# A nanobody against a rubrerythrin-domain protein from Marispirochaeta

The target was a rubrerythrin diiron-binding domain-containing protein from Marispirochaeta, and the sequence used may represent one domain of it.

Target sequence: MKETILRLIDVSMNEYLRYRNSLEKPSLQRLMDTIIDQEREHKSEIEELEEYFFEGITRESMEEGIRSLSKPLDLKDDIAGLKDIMRREEAMADLFENLAGNITETEGRVFFTQYSLDERKHAGLVQSRLELESLT

Starting nanobody (VHH): QVQLVESGGGLVQPGGSLRLSCAASGFTLRDYLMTWVRQAPGKGPEWIAVISGDVSLSRTDSTKGRFTISRDNAKNTLYLQMTSLKPEDTALYYCAKARPYRERIDYRGPGTQVTVSS

Modelled complex:
């Protein structure tokens, strides 16, 4: 389970960096740099977690979230890319929330609760940016 | 401007109770992992408890069962309820916005002094 989560984060970082490198507006670049930096931080922190946090977590219990995050991102234009990033961040938040609900260790529940909140904050930042972009 | 301001410290007798408050401004407490840390003279910092979302964890065995972290999202305020206070609980207590792992602190307040003495 731990390695599956780390791979999903790697997909986000790779796709978001590709999108970020295609952007021309500095404010969109800064938004994406903020999100990518926190994904990198999540990866570093999760890599250090002991395997026992994931004991009893079945692939079946997480399968819907994993499948949802396997959908390709449409990053070919700025607005469509932001919409897909927002949806992916909400899906990651849902995955981490579900994981927190299935972890028996209180420490693990605290950690993955915070990771879920971080992803929801990212989705909120992207939504606010989408609203601004629709005015221009 | 992120700001954290602690209050509620003071002098208390052994066995007494105290509630510390931490008022936050410039960010929404509910969105972040929050912690209480204490610092006694000549000792390293001691992480007391953490809270994220509706989930809390006691980090220090000597305070487990005596100290409870909570928050009021409407007031954007973090609390530490302390009971059965002992002289060894004498320290500067501060709240902090932190990360889940490696005890990393992003922001902290100046703290409030708690002194437990006869």
């Amino acid at each position: 389970m731990k390695e599956t989560i780390l791979r999903l984060i790697d997909v986000s970082m790779n796709e978001y960096l590709r999108y970020r490198n295609s952007l021309e507006k500095p404010s969109l670049q800064r938004l994406m740099d903020t999100i990518i930096d926190q994904e990198r931080e999540h990866k570093s922190e999760i890599e250090e977690l002991e395997e026992y946090f994931f004991e009893g977590i079945t692939r079946e219990s997480m399968e819907e979230g994993i499948r949802s995050l396997s959908k390709p991102l449409d990053l070919k234009d700025d607005i469509a890319g932001l919409k897909d990033i927002m949806r992916r961040e909400e899906a990651m938040a849902d995955l981490f929330e579900n994981l927190a609900g299935n972890i028996t260790e209180t420490e693990g529940r605290v950690f993955f609760t915070q990771y879920s909140l971080d992803e929801r904050k990212h989705a909120g930042l992207v939504q606010s940016r989408l609203e601004l972009e629709s005015l221009t | 401007q992120v700001q954290l301001v602690e209050s509620g410290g003071g002098l208390v007798q052994p066995g007494g109770s105290l509630r510390l408050s931490c008022a936050a401004s410039g960010f929404t407490l509910r969105d972040y992992l929050m912690t209480w840390v204490r610092q006694a003279p000549g000792k390293g910092p001691e992480w007391i408890a953490v809270i994220s979302g509706d989930v809390s964890l006691s980090r220090t065995d000597s305070t487990k069962g005596r100290f409870t972290i909570s928050r009021d999202n409407a007031k954007n305020t973090l609390y530490l309820q302390m009971t059965s206070l002992k002289p060894e609980d004498t320290a500067l207590y501060y709240c902090a916005k932190a990360r889940p792992y490696r005890e990393r602190i992003d922001y902290r307040g100046p703290g409030t002094q708690v002194t437990v003495s006869s």

The site spanned two helical stretches of the target. One was acidic, presenting E41, E45 and E48. The other ran from T106 to K121, with hydrophobic V110, F111 and L117 among polar E107, T113, Q114 and D118. Numbering is sequential along each chain and follows no antibody scheme.

In the starting model, the binder's CDR1 lay against target Q114 and K121, CDR2 followed the same helix toward T106, and CDR3 reached across to the acidic stretch. Each variant was built on the running best, initially the starting design. No experiments were involved; all structures and binding effects are computational predictions.

## CDR2 and the charged face of CDR3

When G53→T was introduced into the starting design, predicted binding was greatly weakened. The binder's glycine had only grazed target T113 and L117, and the variant could not be placed reliably on the target. Threonine branches close to the backbone and may have fitted this part of CDR2 poorly. Glycine stayed.

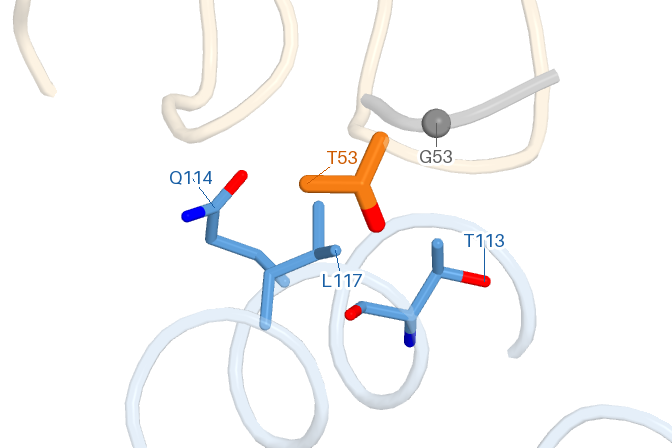
G53→T laid onto the earlier pose near target T113, Q114 and L117, with the old residue gray, the new one orange and target residues blue. Each close-up shows one of several predicted models, with close polar atoms joined by dashes; the text follows the consensus of the predictions, so the two can differ.

With L33→N, R99→G and R102→K together, predicted binding went down sharply. Binder L33 had rested against target Q114 and made a backbone hydrogen bond to it. Binder R99 had formed salt bridges with target E41, E45 and D118, and binder R102 with target E48. No dependable pose emerged. Removing a positive side chain from among those carboxylates was a plausible cause, though the mutations were not separated. None was kept.

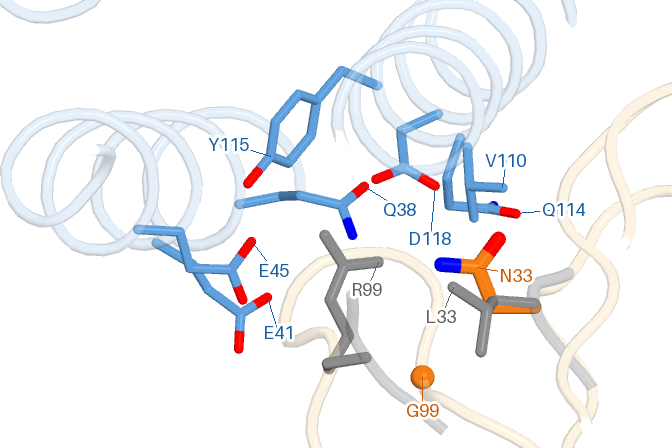
R99→G and L33→N laid onto the earlier pose, with target E41, E45, Q114 and D118.

With S52→V included, the binder was expected to outbind the running best by a wide margin. The serine in CDR2 had hydrogen-bonded to target Q114, including its backbone, whereas valine nestled against target V110, T113 and Q114. Covering this partly nonpolar patch was apparently worth more than the hydrogen bonds. Elsewhere, binder P100 traded contact with target Y115 for V110, and binder R99 gained contact with target Q114 while losing its salt bridge to E45. This variant became the running best.

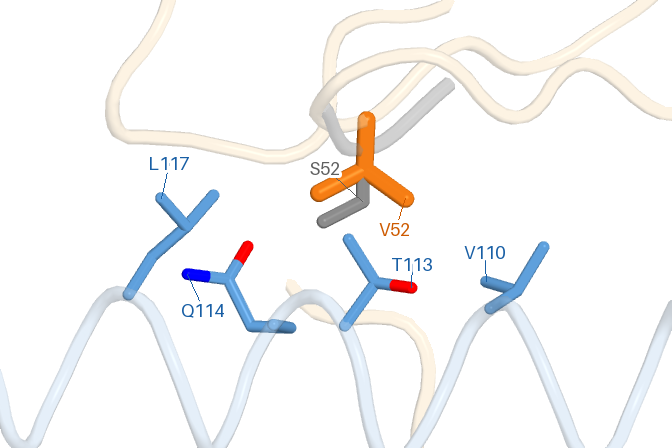
S52→V with target V110, T113, Q114 and L117.

The R99→F variant was predicted to bind far less strongly. The CDR3 arginine had lain along target Q114 and paired with D118, and its replacement left no trustworthy model of the complex. Phenylalanine offers bulk without charge, suggesting that filling space was not enough in these acidic surroundings. Arginine was retained.

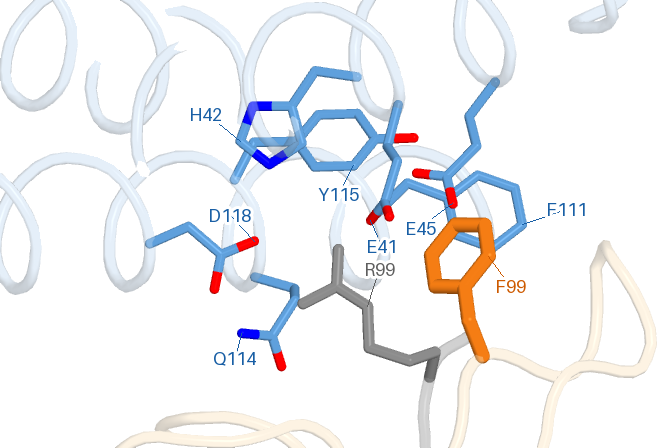
R99→F with target E41, E45, Q114, Y115 and D118.

Against the running best, V52→G, R99→G and Y101→R gave much weaker computed binding. The glycines removed the side chains that had covered target V110 and T113 and paired with target D118. Binder Y101 had leaned on target E45, E48 and F111. An arginine there might complement the glutamates, but the pose was too uncertain to show any such pairing. The set was dropped.

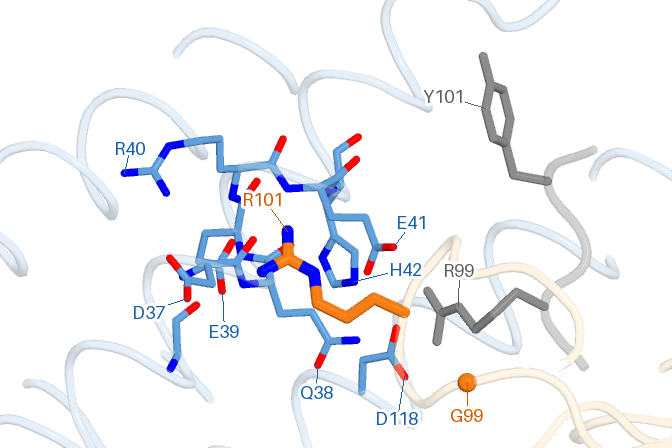
R99→G and Y101→R laid onto the earlier pose, with target Q38, E41, H42 and D118.

When V52→F, R99→G and Y101→K were introduced, modelled binding was severely weakened, again without a reliable pose. Phenylalanine may have been too large for the space valine occupied beside target V110, T113 and Q114. However, losing binder R99 might have sufficed, so the result said little about either the ring or the lysine. The running best was unchanged.

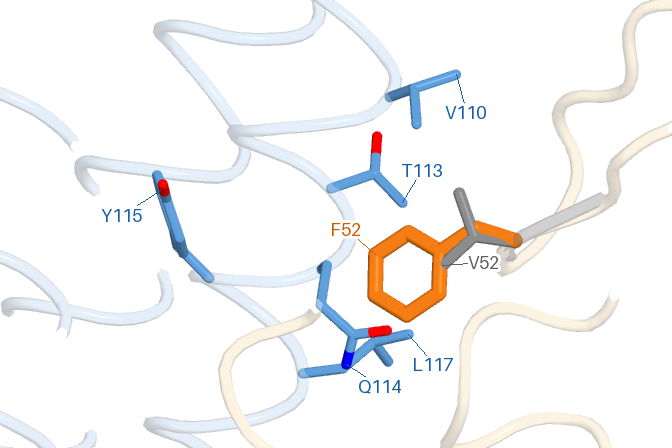
V52→F laid onto the earlier pose, with target V110, T113, Q114 and L117.

## The CDR3 tip and the rim of the site

With R30→S, G53→Q and Y101→L, predicted binding went up. Binder Q53 settled against target T113 and L117, which glycine had hardly reached. Unlike threonine, glutamine is unbranched near the backbone, which may explain why it was accommodated. Binder L101 kept contact with target E45 and F111 and exchanged E48 for L49, while binder position 30 only brushed target L117 before and after. CDR1 also gained contacts with target K121, although binder L33 lost its backbone hydrogen bond to target Q114. No single mutation could be credited, and all three were carried forward.

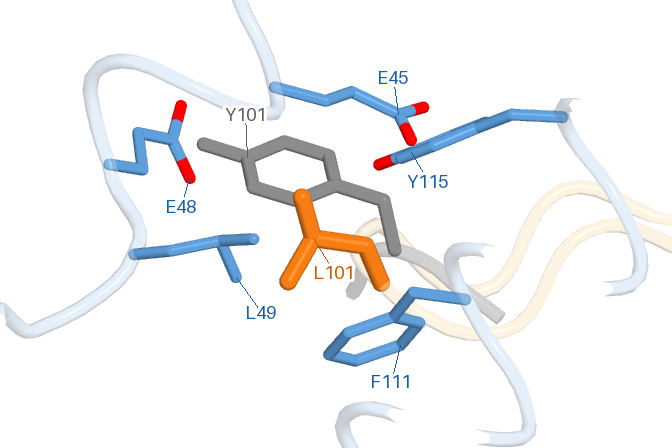
Y101→L with target E45, E48, L49, F111 and Y115.

A binder carrying S30→V, L57→H and R104→K was expected to fall far short of the running best. Binder position 30 remained peripheral. In CDR2, H57 preserved leucine's contacts with target T106 and E107 and added a hydrogen bond to T106. In CDR3, K104 did not maintain arginine's salt bridge with target E41, and the loop also lost contacts with target F111 and Q114. A looser CDR3 may have outweighed the new hydrogen bond. These mutations were not kept.

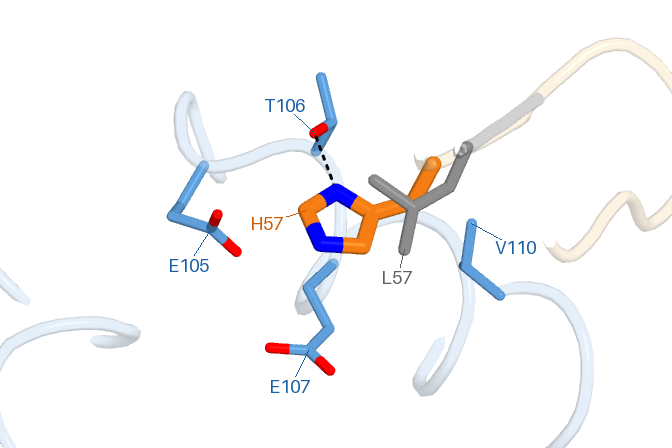
L57→H with target E105, T106, E107 and V110.

The variant with S56→K, P100→I and L101→Y was predicted to bind more strongly. Binder P100 had touched target F111; isoleucine covered both V110 and F111 and made a backbone hydrogen bond to target Q114. Replacing proline frees a backbone NH, which may have allowed that bond. The restored binder Y101 lay against target E45 and F111 and hydrogen-bonded to E48, while binder K56, like the serine, scarcely met target T106. Binder R99 lost its salt bridge to target E41, but the combination became the running best.

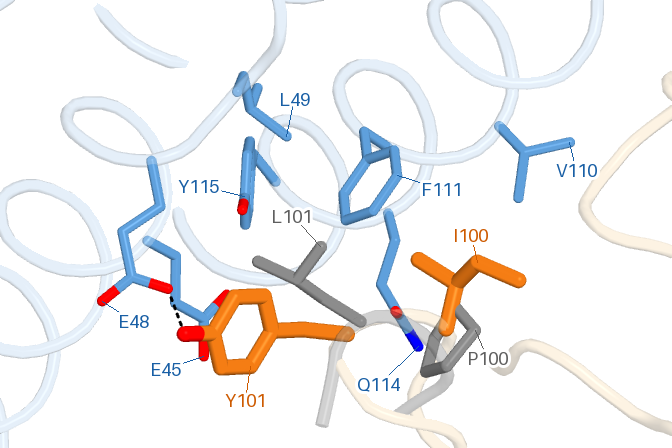
L101→Y and P100→I with target E45, E48, V110, F111 and Q114.

## The salt bridges and the base of CDR3

Compared with the running best, S30→G, R59→V and R99→E gave far weaker predicted binding. Binder G30 gave up only a marginal contact, but V59 lost the salt bridge to target E107. Binder E99 lost the pairing with target D118 and put a negative charge near target E41. Binder R102 also switched from target E48 to E45. Lost attraction and added repulsion were the likely explanation, and the variant was set aside.

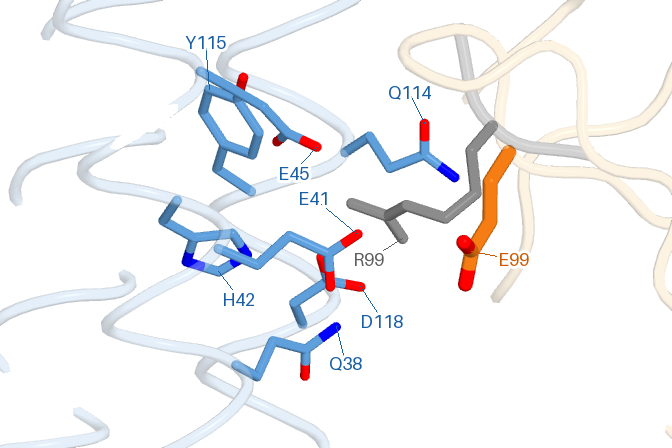
R99→E with target E41, H42, E45, Q114 and D118.

When A98→D alone was introduced, computed binding fell steeply. The binder's alanine had made a backbone hydrogen bond to target Q114, which aspartate only skimmed. Salt bridges from binder R59 to target E107 and from binder R102 to target E48 also disappeared, although binder R99 gained one with target E45. A larger, charged residue at the base of CDR3 may have disturbed how the binder sat. Alanine stayed.

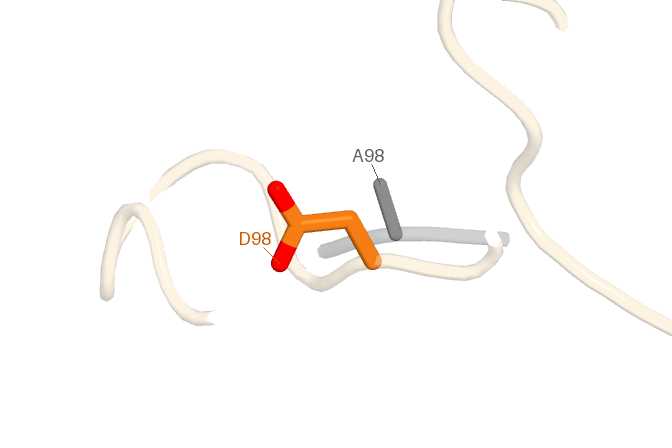
Close-up of the binder's A98→D mutation.

## The surface around target V110 and F111

With L57→V, I100→L and Y101→L, predicted binding went down. Binder V57 still met target T106, E107 and V110, and both new leucines preserved their predecessors' packing. Missing were the backbone hydrogen bond from binder position 100 to target Q114 and the tyrosine's hydrogen bond to target E48. These losses may have contributed, although L101 had earlier belonged to an improved variant. The running best stood.

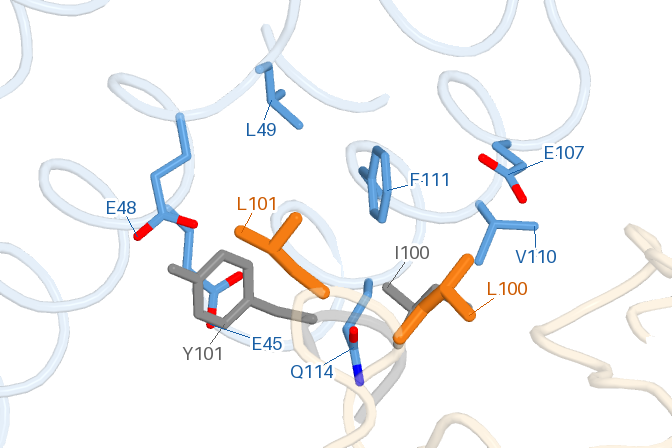
I100→L and Y101→L with target E45, E48, V110, F111 and Q114.

With V52→Y, L57→R and Y101→L included, the binder was expected to underperform the running best badly. Binder V52 and L57 had both rested on target V110, and binder Y101 had hydrogen-bonded to target E48. A bulky ring and a charged side chain may have suited the patch around V110 poorly, but no credible pose was available to confirm it. The variant was dropped.

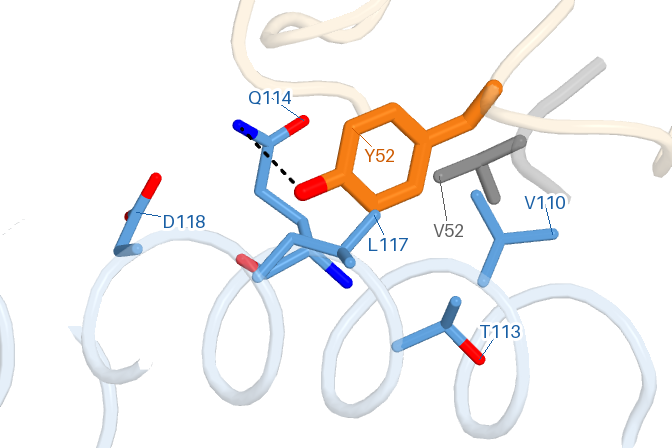
V52→Y laid onto the earlier pose, with target V110, T113, Q114 and L117.

The variant with Q53→G, K56→I and I100→L was predicted to bind about as strongly as the running best. Binder G53 gave up close packing against target T113 and L117, and binder I56 stayed at the fringe near target T106. This time binder L100 kept the backbone hydrogen bond to target Q114 while touching E107, V110 and F111. Gains elsewhere, including a salt bridge from binder R99 to target E41, may have offset the missing glutamine. Nothing was carried forward.

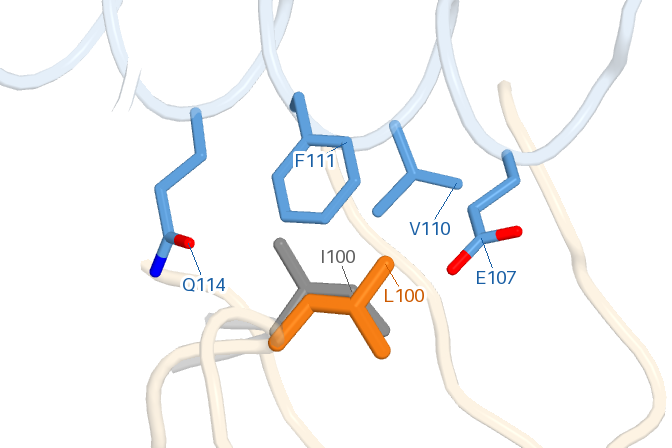
I100→L with target E107, V110, F111 and Q114.

Set against the running best, V52→I, I100→Y and Y101→F gave roughly equivalent modelled binding. Binder I52 retained contact with target V110 and T113 and extended to Q114 and L117. Binder Y100 kept isoleucine's contacts and added a hydrogen bond to target E107, while binder F101 lay against target E48 without hydrogen-bonding to it. The added contacts brought no clear net benefit, and the running best was retained.

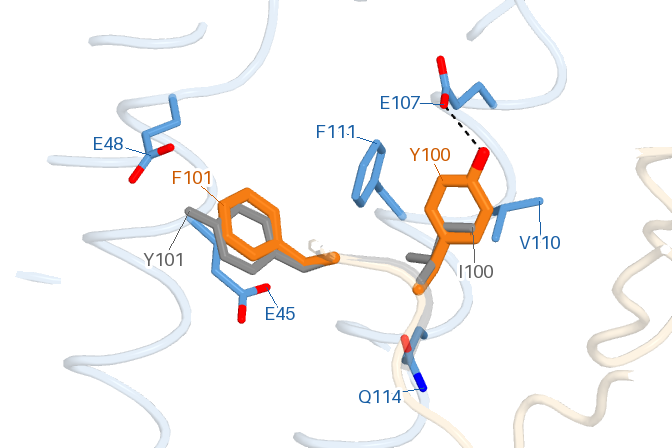
I100→Y and Y101→F with target E45, E48, E107, V110, F111 and Q114.

## The whole interface

The best design overall carried R30→S, S52→V, G53→Q, S56→K and P100→I, with tyrosine restored at position 101. Its interface was modelled with confidence, and its predicted binding was far better than that of the start.

Final sequence: QVQLVESGGGLVQPGGSLRLSCAASGFTLSDYLMTWVRQAPGKGPEWIAVIVQDVKLSRTDSTKGRFTISRDNAKNTLYLQMTSLKPEDTALYYCAKARIYRERIDYRGPGTQVTVSS

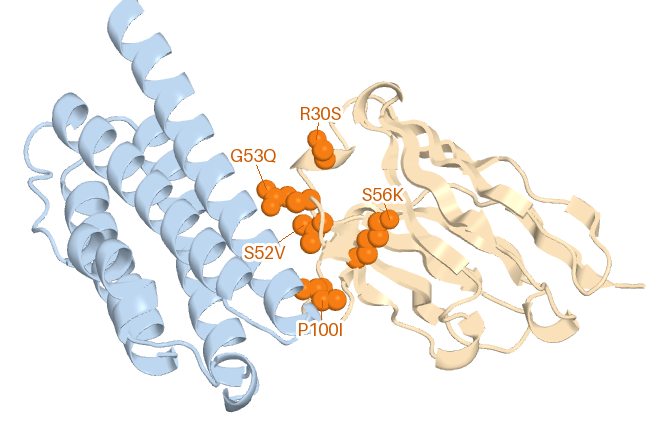
The final complex, with the target pale blue, the binder pale orange and side chains that differ from the start as orange spheres.

The predictions favored a binder that covered target V110, T113 and F111 with nonpolar side chains. Valine at binder position 52 was the clearest single gain, and isoleucine was tolerated there. Leucine served at 57. Position 100 accepted isoleucine, leucine or tyrosine, faring best in variants that kept its backbone hydrogen bond to target Q114. Binder position 101 accommodated tyrosine, phenylalanine or, in one setting, leucine, and position 53 accepted glutamine or glycine.

Around this core, the predictions favored binder arginines facing the target's carboxylates: above all R99 near target D118 and, on less direct evidence, R59, R102 and R104 near target E107, E48 and E41, respectively. They argued against replacing binder R99 and against threonine at 53 or aspartate at 98. Glycine or aromatics at 52, histidine or arginine at 57, and positive residues at 101 also looked best avoided, though these appeared only alongside other mutations.